The target was an IDEAL domain protein from Bacillaceae, or possibly one domain of it: MVKILLEYDLLIFQCCFKYTVFKFTNIDKTYYAAVVEMSDRGGEFEIIQSKVLNDLSDAKKYLLELNELNFRSDDIDELNESIHFLEE

The starting binder was an antibody Fv: VH: EVQLVQSGAEVKKPGESLKISCKGSGYNVLKLALGWVRQMPGKGLEWMGMIYWSLDFIYYSEKFKVQVTISADKSISTAYLQWSSLKASDTAMYYCARENKDLPSALDYWGQGTLVTVSS VL: DIVMTQTPLSLSVTPGQPASISCRSSQSLLDSDGYTFLHWYLQKPGQSPQLLIYEASNRFSGVPDRFSGSGSGTDFTLKISRVEAEDVGVYYCMQAIQANRTFGQGTKVEIK

Here is the predicted structure of the unmutated complex.
Amino acid sequence: MVKILLEYDLLIFQCCFKYTVFKFTNIDKTYYAAVVEMSDRGGEFEIIQSKVLNDLSDAKKYLLELNELNFRSDDIDELNESIHFLEE
Amino acid sequence: EVQLVQSGAEVKKPGESLKISCKGSGYNVLKLALGWVRQMPGKGLEWMGMIYWSLDFIYYSEKFKVQVTISADKSISTAYLQWSSLKASDTAMYYCARENKDLPSALDYWGQGTLVTVSS
Amino acid sequence: DIVMTQTPLSLSVTPGQPASISCRSSQSLLDSDGYTFLHWYLQKPGQSPQLLIYEASNRFSGVPDRFSGSGSGTDFTLKISRVEAEDVGVYYCMQAIQANRTFGQGTKVEIK
């Protein structure tokens, strides 16, 4: 089973950075994938970052750290709020 | 304290490969994008592209997208600009410049430049 | 691509006199958060470019107060209130609202 926990479009420099968090559930295991894609000028999206993690807190930490490194806080405050409050 | 130190001048022949470097110091290199700017002899400044170090995202100006490769080695805080086959029209000064995201993307510090001369 | 047009392309100034450089963009440089992505650089003879003015009107650290920037949207002006010999060089405006940054053609400032 695959569930999308987050889907967020961050618009900076007239580019779209699409953030997605997936939850994968099989028999006895749950995994998370955090994916960042980018589209320039309405072109096709390409994956620029992806990571598979064992729990949701690690997926949140990965994305929050990535955002702090790469973007101004004013640009990412709504995105980071959405990440902070993710729940299963 | 912020420094961008570029590799030395290069004299090359058409068809040769080249990789020039820009090493950042005095700041957290992973936090700020690094851009490449070309200046042909007697001409103005041209944006080539940039690298977002921790995103592994590289943006290319359409003009340069197939002409050069931008890359980095994060372990030594160094960005690279490279050609697989130089042309005489690649003769130019090449600058690296740091983007300050809080001066909304101004290029606040520049390297000293690398002169590349391609001639037969 | 956003086209940046500077006028004049060349300027010869008597020392102590004012200078004014215009920069016009083909699109607005004001983003949805109210930031203006217009920056000015000076390249002195034989040197790398250096940041003078960021976000249209803010002087970068160490830039003398005889330099000022103004404008909004698509029309911008750099002024030097009293030109000195050390101000000689080429002045560039640059937009950074797109990932594809573009520079104006440059304005060469000389002392007459």
């Amino acid at each position: 089973m695959v569930k999308i926990l987050l889907e967020y479009d961050l618009l900076i420099f007239q580019c779209c950075f699409k953030y997605t968090v997936f939850k994968f559930t099989n028999i006895d295991k749950t995994y998370y994938a955090a994916v960042v894609e980018m589209s320039d000028r309405g072109g096709e999206f390409e994956i620029i970052q992806s990571k598979v993690l064992n729990d949701l807190s690690d997926a949140k930490k990965y994305l929050l750290e990535l955002n702090e490194l790469n973007f101004r806080s004013d640009d990412i405050d709504e995105l980071n709020e959405s990440i902070h409050f993710l729940e299963e | 304290e912020v420094q961008l130190v570029q590799s030395g001048a290069e004299v090359k022949k058409p068809g040769e490969s080249l990789k020039i470097s820009c090493k950042g110091s005095g700041y957290n290199v992973l936090k700020l994008a690094l851009g490449w700017v070309r200046q042909m002899p007697g001409k103005g400044l041209e944006w080539m592209g940039m690298i977002y170090w921790s995103l592994d995202f590289i943006y290319y100006s359409e003009k340069f997208k197939v002409q050069v490769t931008i890359s980095a080695d994060k372990s030594i805080s160094t960005a690279y600009l490279q050609w697989s086959s130089l042309k005489a029209s690649d003769t130019a000064m090449y600058y690296c410049a740091r983007e300050n995201k809080d001066l909304p993307s101004a290029l606040d510090y520049w390297g000293q430049g690398t002169l590349v001369t391609v001639s037969s | 691509d956003i086209v940046m047009t500077q006028t004049p392309l060349s300027l010869s100034v008597t020392p102590g006199q004012p200078a004014s450089i215009s920069c016009r963009s083909s699109q607005s440089l004001l983003d949805s958060d109210g930031y203006t992505f217009l920056h000015w650089y000076l390249q002195k003879p034989g040197q790398s470019p250096q940041l003078l003015i960021y976000e249209a009107s803010n002087r970068f650290s160490g830039v003398p107060d005889r330099f000022s920037g103004s404008g909004s949207g698509t029309d911008f002006t750099l002024k030097i209130s009293r030109v000195e010999a050390e101000d000689v060089g080429v002045y560039y405006c640059m937009q950074a609202i797109q990932a594809n940054r573009t520079f104006g053609q440059g304005t060469k400032v000389e002392i007459k």

Residues are numbered sequentially along each chain, without an antibody numbering scheme. The heavy chain covered a largely hydrophobic target surface including Phe17, Met38, Ile48, Leu66, Leu69 and Phe71, along with polar Gln49 and Asn70. The light chain faced target Phe13, Gln14 and the charged Arg41, Arg72, Asp74 and Asp75. All structures and binding effects described here were computed, not measured.

## Light-chain Asp33 to Lys

Changing light-chain Asp33 to Lys in CDR-L1 was predicted to strengthen binding greatly. The aspartate had held a negative charge close to target Asp75, whereas the lysine only grazed Asp74 and Asp75. Replacing repulsion with a loose attraction probably explained the gain. This variant became the working design.

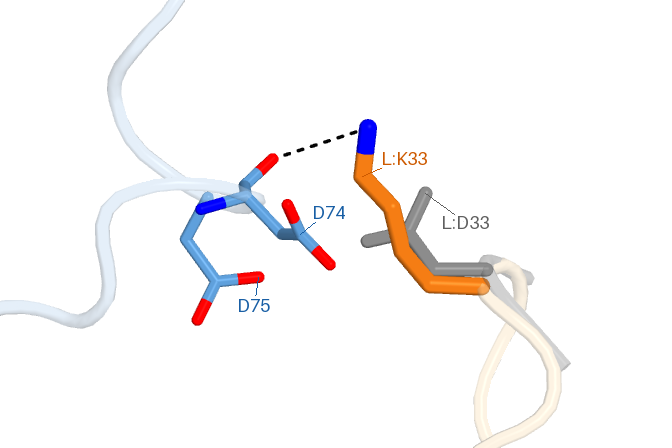
Light-chain Asp33 (gray) to Lys (orange), with target Asp74 and Asp75 (blue). Dashes in these pictures mark polar contacts in a single prediction; the text counts only contacts that most of the models share.

## Heavy-chain Tyr59 to Phe

Predicted binding was weaker after changing heavy-chain Tyr59 to Phe in CDR-H2. Tyrosine had hydrogen-bonded to target Asp40 and Arg41, while phenylalanine, lacking the hydroxyl, scarcely reached Asp40. The lost bonds were the likely cost, and tyrosine stayed.

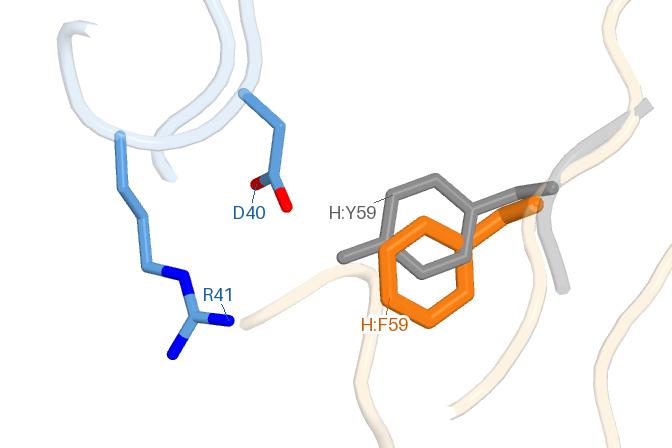
Heavy-chain Tyr59 to Phe, with target Asp40 and Arg41.

## Heavy-chain Leu55 to Phe

Heavy-chain Leu55 to Phe, also in CDR-H2, was predicted to be tolerated, with binding about unchanged. Both side chains rested against target Leu66, Asn70 and Phe71. The ring added contact with Ile48, but a backbone hydrogen bond to Gln49 disappeared, suggesting an even trade. Leucine was retained.

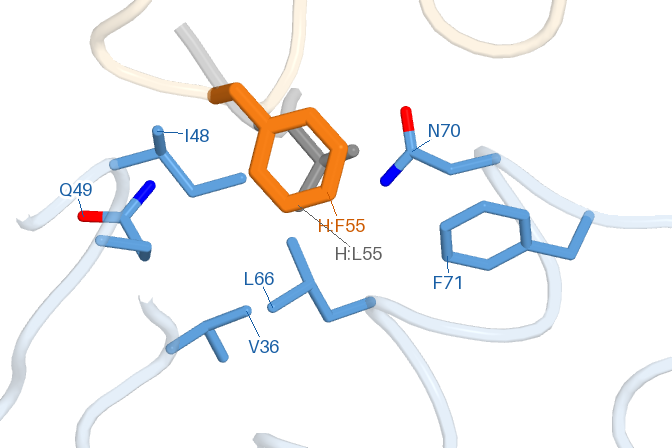
Heavy-chain Leu55 to Phe, with target Ile48, Gln49, Leu66, Asn70 and Phe71.

## Heavy-chain Lys101 to Met

In CDR-H3, heavy-chain Lys101 to Met was predicted to weaken binding. Both residues lay against target Asn70, Phe71 and Arg72, so the contacts did not explain the difference. The working design kept lysine.

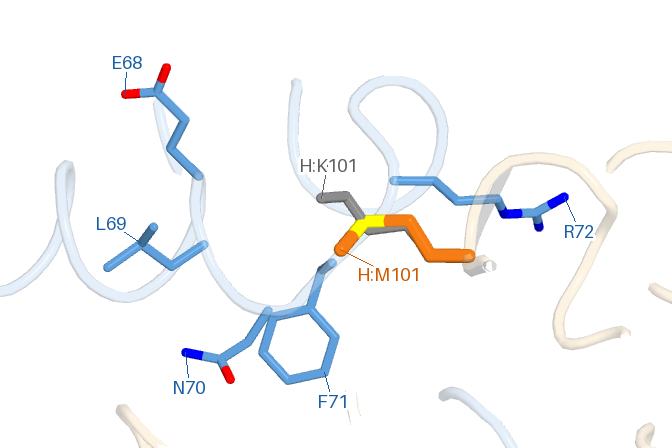
Heavy-chain Lys101 to Met, with target residues Glu68 through Arg72.

## Light-chain Arg101 to Phe

Light-chain Arg101 to Phe in CDR-L3 was predicted to be severely damaging and was not kept. Arginine had leaned on target Phe13. The variant could not be placed reliably on the target, leaving the structural cause unknown.

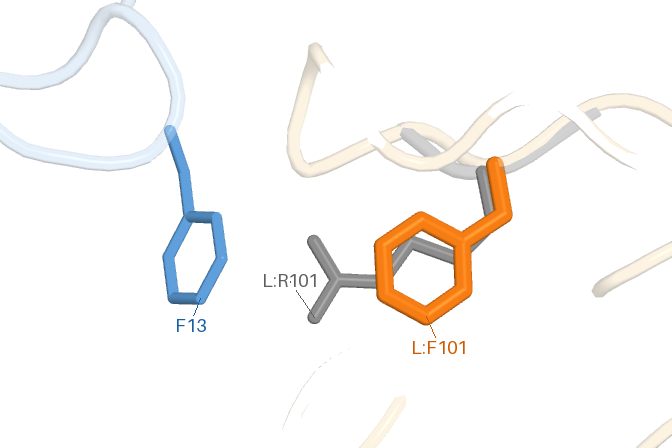
Light-chain Arg101 to Phe, overlaid on the working design's pose beside target Phe13.

## Heavy-chain Ser54 to Trp

Changing heavy-chain Ser54 to Trp in CDR-H2 made predicted binding far weaker. Serine had hydrogen-bonded to target Asn70 and, through its backbone, to Gln49. No trustworthy bound arrangement emerged for the variant, though the bulky indole may simply not have fitted. Serine remained.

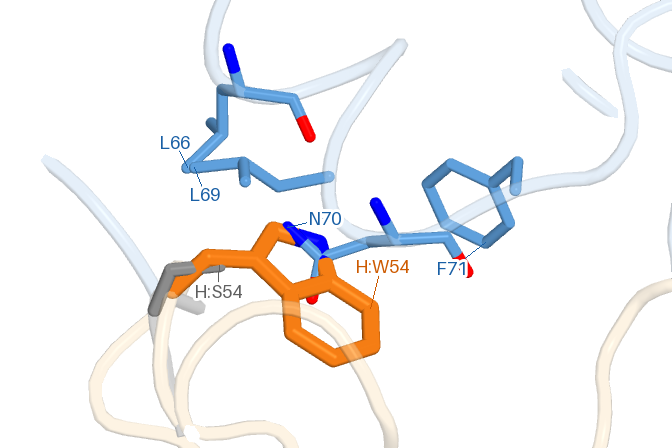
Heavy-chain Ser54 to Trp, overlaid on the working design's pose with target Leu66, Leu69, Asn70 and Phe71.

## Light-chain Gln98 to Tyr

Light-chain Gln98 to Tyr in CDR-L3 was predicted to be damaging and was set aside. Like glutamine, tyrosine hydrogen-bonded to target Gln14 and sat against Gln14 and Arg41, so the contacts offered no clear reason.

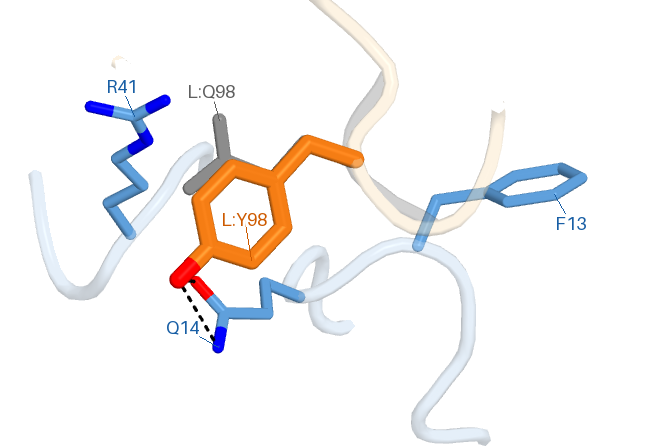
Light-chain Gln98 to Tyr, with target Phe13, Gln14 and Arg41.

## Heavy-chain Ser54 to Ile

Heavy-chain Ser54 to Ile was predicted to weaken binding sharply. Isoleucine made hydrophobic contact with target Leu69 but lost the hydrogen bonds to Gln49 and Asn70. Together with the tryptophan variant, this suggested that the position suited a small polar residue, and serine stayed.

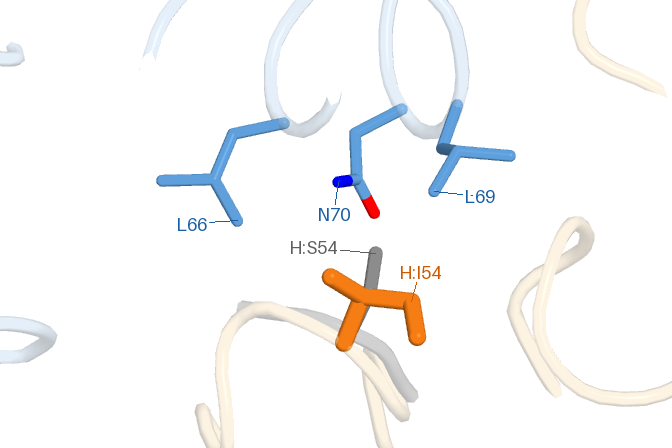
Heavy-chain Ser54 to Ile, with target Leu66, Leu69 and Asn70.

## Heavy-chain Leu32 to Tyr

In CDR-H1, heavy-chain Leu32 to Tyr was predicted to be advantageous and joined the working design. Either residue only brushed target Leu69, so direct contacts did not account for the gain. An effect on loop shape was one possibility.

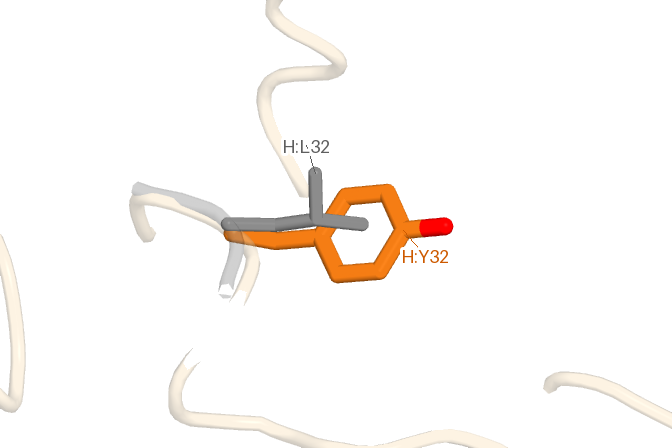
Heavy-chain Leu32 to Tyr, with no target residue near enough to draw.

## Light-chain Ala96 to Trp

Changing light-chain Ala96 to Trp in CDR-L3 left predicted binding much weaker. Tryptophan pressed against target Phe13, which alanine had hardly reached. However, light-chain Arg101 lost its own contact with Phe13, heavy-chain Tyr59 its hydrogen bond to target Arg41, and heavy-chain Lys101 its contact with target Arg72. The large ring apparently disturbed the surrounding interface, and alanine was kept.

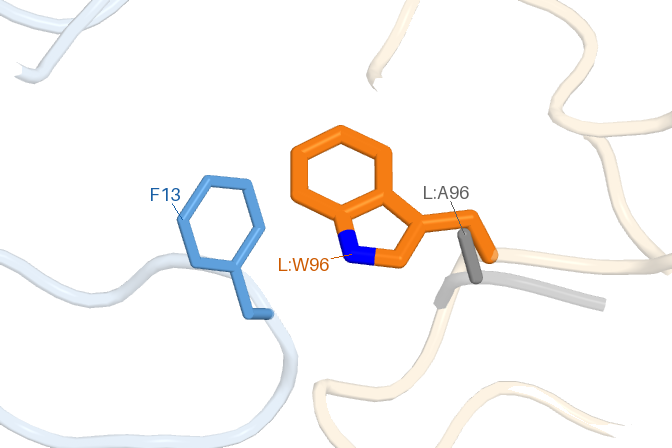
Light-chain Ala96 to Trp, with target Phe13.

## Heavy-chain Pro104 to Ser

Heavy-chain Pro104 to Ser in CDR-H3 gave stronger predicted binding. Proline had only skimmed target Arg72, whereas serine hydrogen-bonded to it. Heavy-chain Lys101 also gained a hydrogen bond to the backbone of target Leu69. Serine probably helped by supplying a polar partner, and perhaps by freeing the loop from proline's constraint. The change was carried forward.

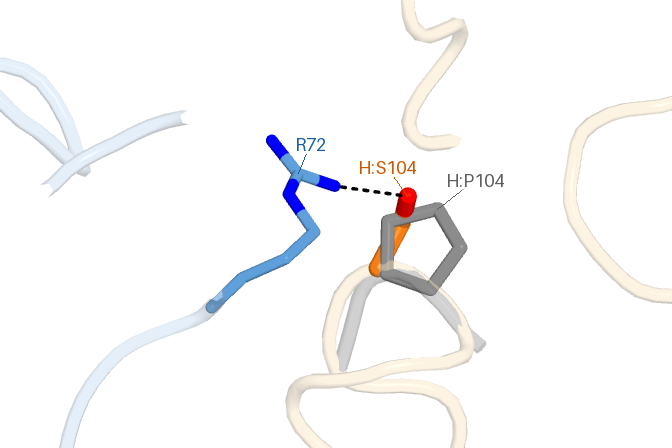
Heavy-chain Pro104 to Ser, with target Arg72.

## Light-chain Asp31 to Leu

Light-chain Asp31 to Leu in CDR-L1 was predicted to be highly damaging. Aspartate had formed a salt bridge with target Arg72 despite lying near Asp75, while leucine found no consistent contact. The bridge seemingly outweighed the like-charge penalty, so an acid near another acid was not necessarily a liability. Aspartate remained.

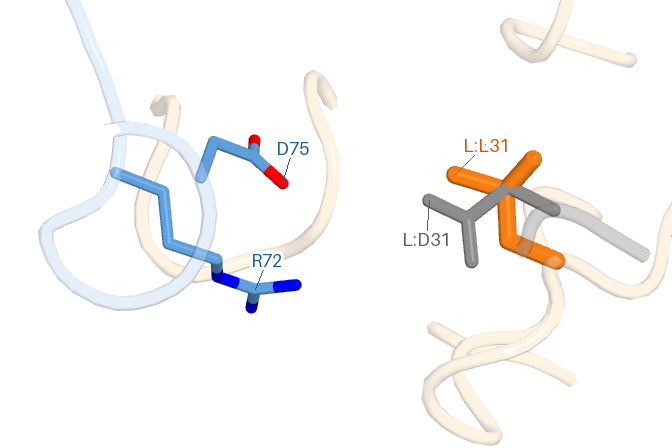
Light-chain Asp31 to Leu, with target Arg72 and Asp75.

## Heavy-chain Asp56 to Glu

Changing heavy-chain Asp56 to Glu in CDR-H2 left predicted binding essentially the same. The longer side chain gave up a hydrogen bond to target Gln49 and made only glancing contact with Ile48 and Gln49, implying that this bond contributed little. The working design kept aspartate.

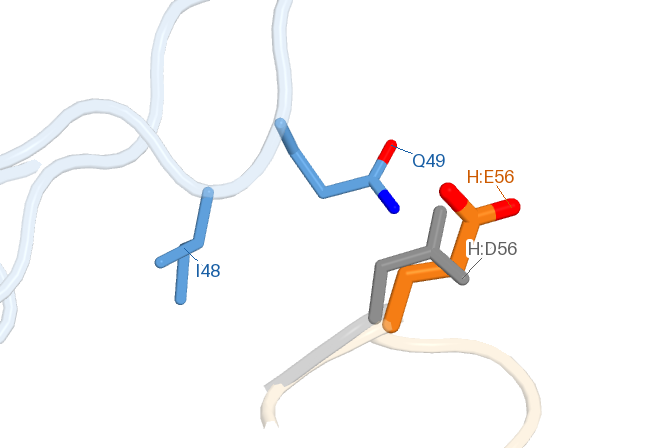
Heavy-chain Asp56 to Glu, with target Ile48 and Gln49.

## Light-chain Lys33 to Gly

Light-chain Lys33 to Gly was predicted to weaken binding, so lysine stayed. Its faint contacts with target Asp74 and Asp75 vanished in the variant, and heavy-chain Leu55 lost contact with target Phe71. Lysine thus seemed to offer more than the absence of a negative charge, although glycine's flexibility could also have mattered.

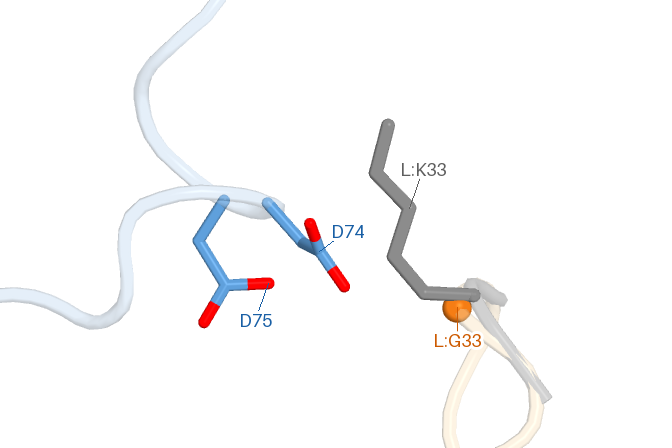
Light-chain Lys33 to Gly, with target Asp74 and Asp75.

## Light-chain Tyr35 to Arg

With light-chain Tyr35 changed to Arg in CDR-L1, predicted binding was weaker. Tyrosine had lain against target Arg72 and Asp74 and hydrogen-bonded to Asp74. Arginine formed salt bridges with Asp74 and Asp75 but brought positive charge close to Arg72. Repulsion and lost ring packing probably outweighed those bridges, and tyrosine was retained.

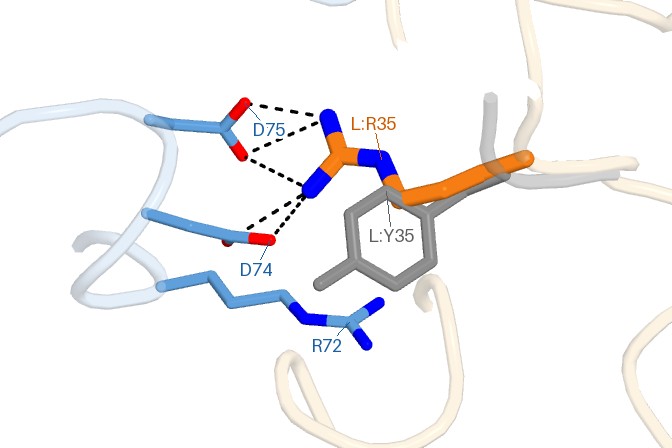
Light-chain Tyr35 to Arg, with target Arg72, Asp74 and Asp75.

## The final design and what the predictions favored

The best design combined light-chain Asp33 to Lys with heavy-chain Leu32 to Tyr and Pro104 to Ser. Its interface was modelled with confidence, and its predicted binding was far stronger than at the start.

Final sequence: VH: EVQLVQSGAEVKKPGESLKISCKGSGYNVLKYALGWVRQMPGKGLEWMGMIYWSLDFIYYSEKFKVQVTISADKSISTAYLQWSSLKASDTAMYYCARENKDLSSALDYWGQGTLVTVSS VL: DIVMTQTPLSLSVTPGQPASISCRSSQSLLDSKGYTFLHWYLQKPGQSPQLLIYEASNRFSGVPDRFSGSGSGTDFTLKISRVEAEDVGVYYCMQAIQANRTFGQGTKVEIK

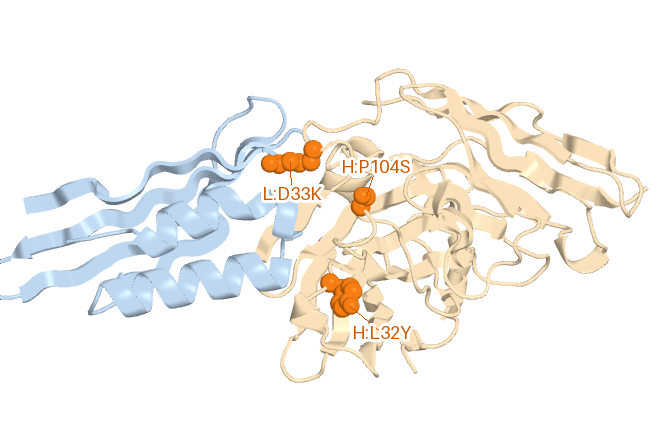
The final complex, with the target pale blue, the binder pale orange and the changed side chains as orange spheres.

On the hydrophobic surface, the modelled interface rested on nonpolar heavy-chain Leu55 and Phe57, with phenylalanine tolerated at 55. Elsewhere in the heavy chain, the predictions favored small, hydrogen-bonding serines at 54 and 104 and a tyrosine hydroxyl at 59 for target Asp40 and Arg41. They also preferred heavy-chain Tyr32 and Lys101, for less evident reasons.

In the light chain, they favored charges matched to individual neighbors: acidic Asp31 for target Arg72, basic Lys33 near target Asp74 and Asp75, and neutral, aromatic Tyr35 where the opposite charges met. Near target Phe13 and Gln14, they preferred light-chain Ala96, Gln98 and Arg101 to the aromatic replacements tried. The predictions argued against an acid at light-chain 33, bulk at heavy-chain 54 or light-chain 96, and giving up the salt bridge to target Arg72.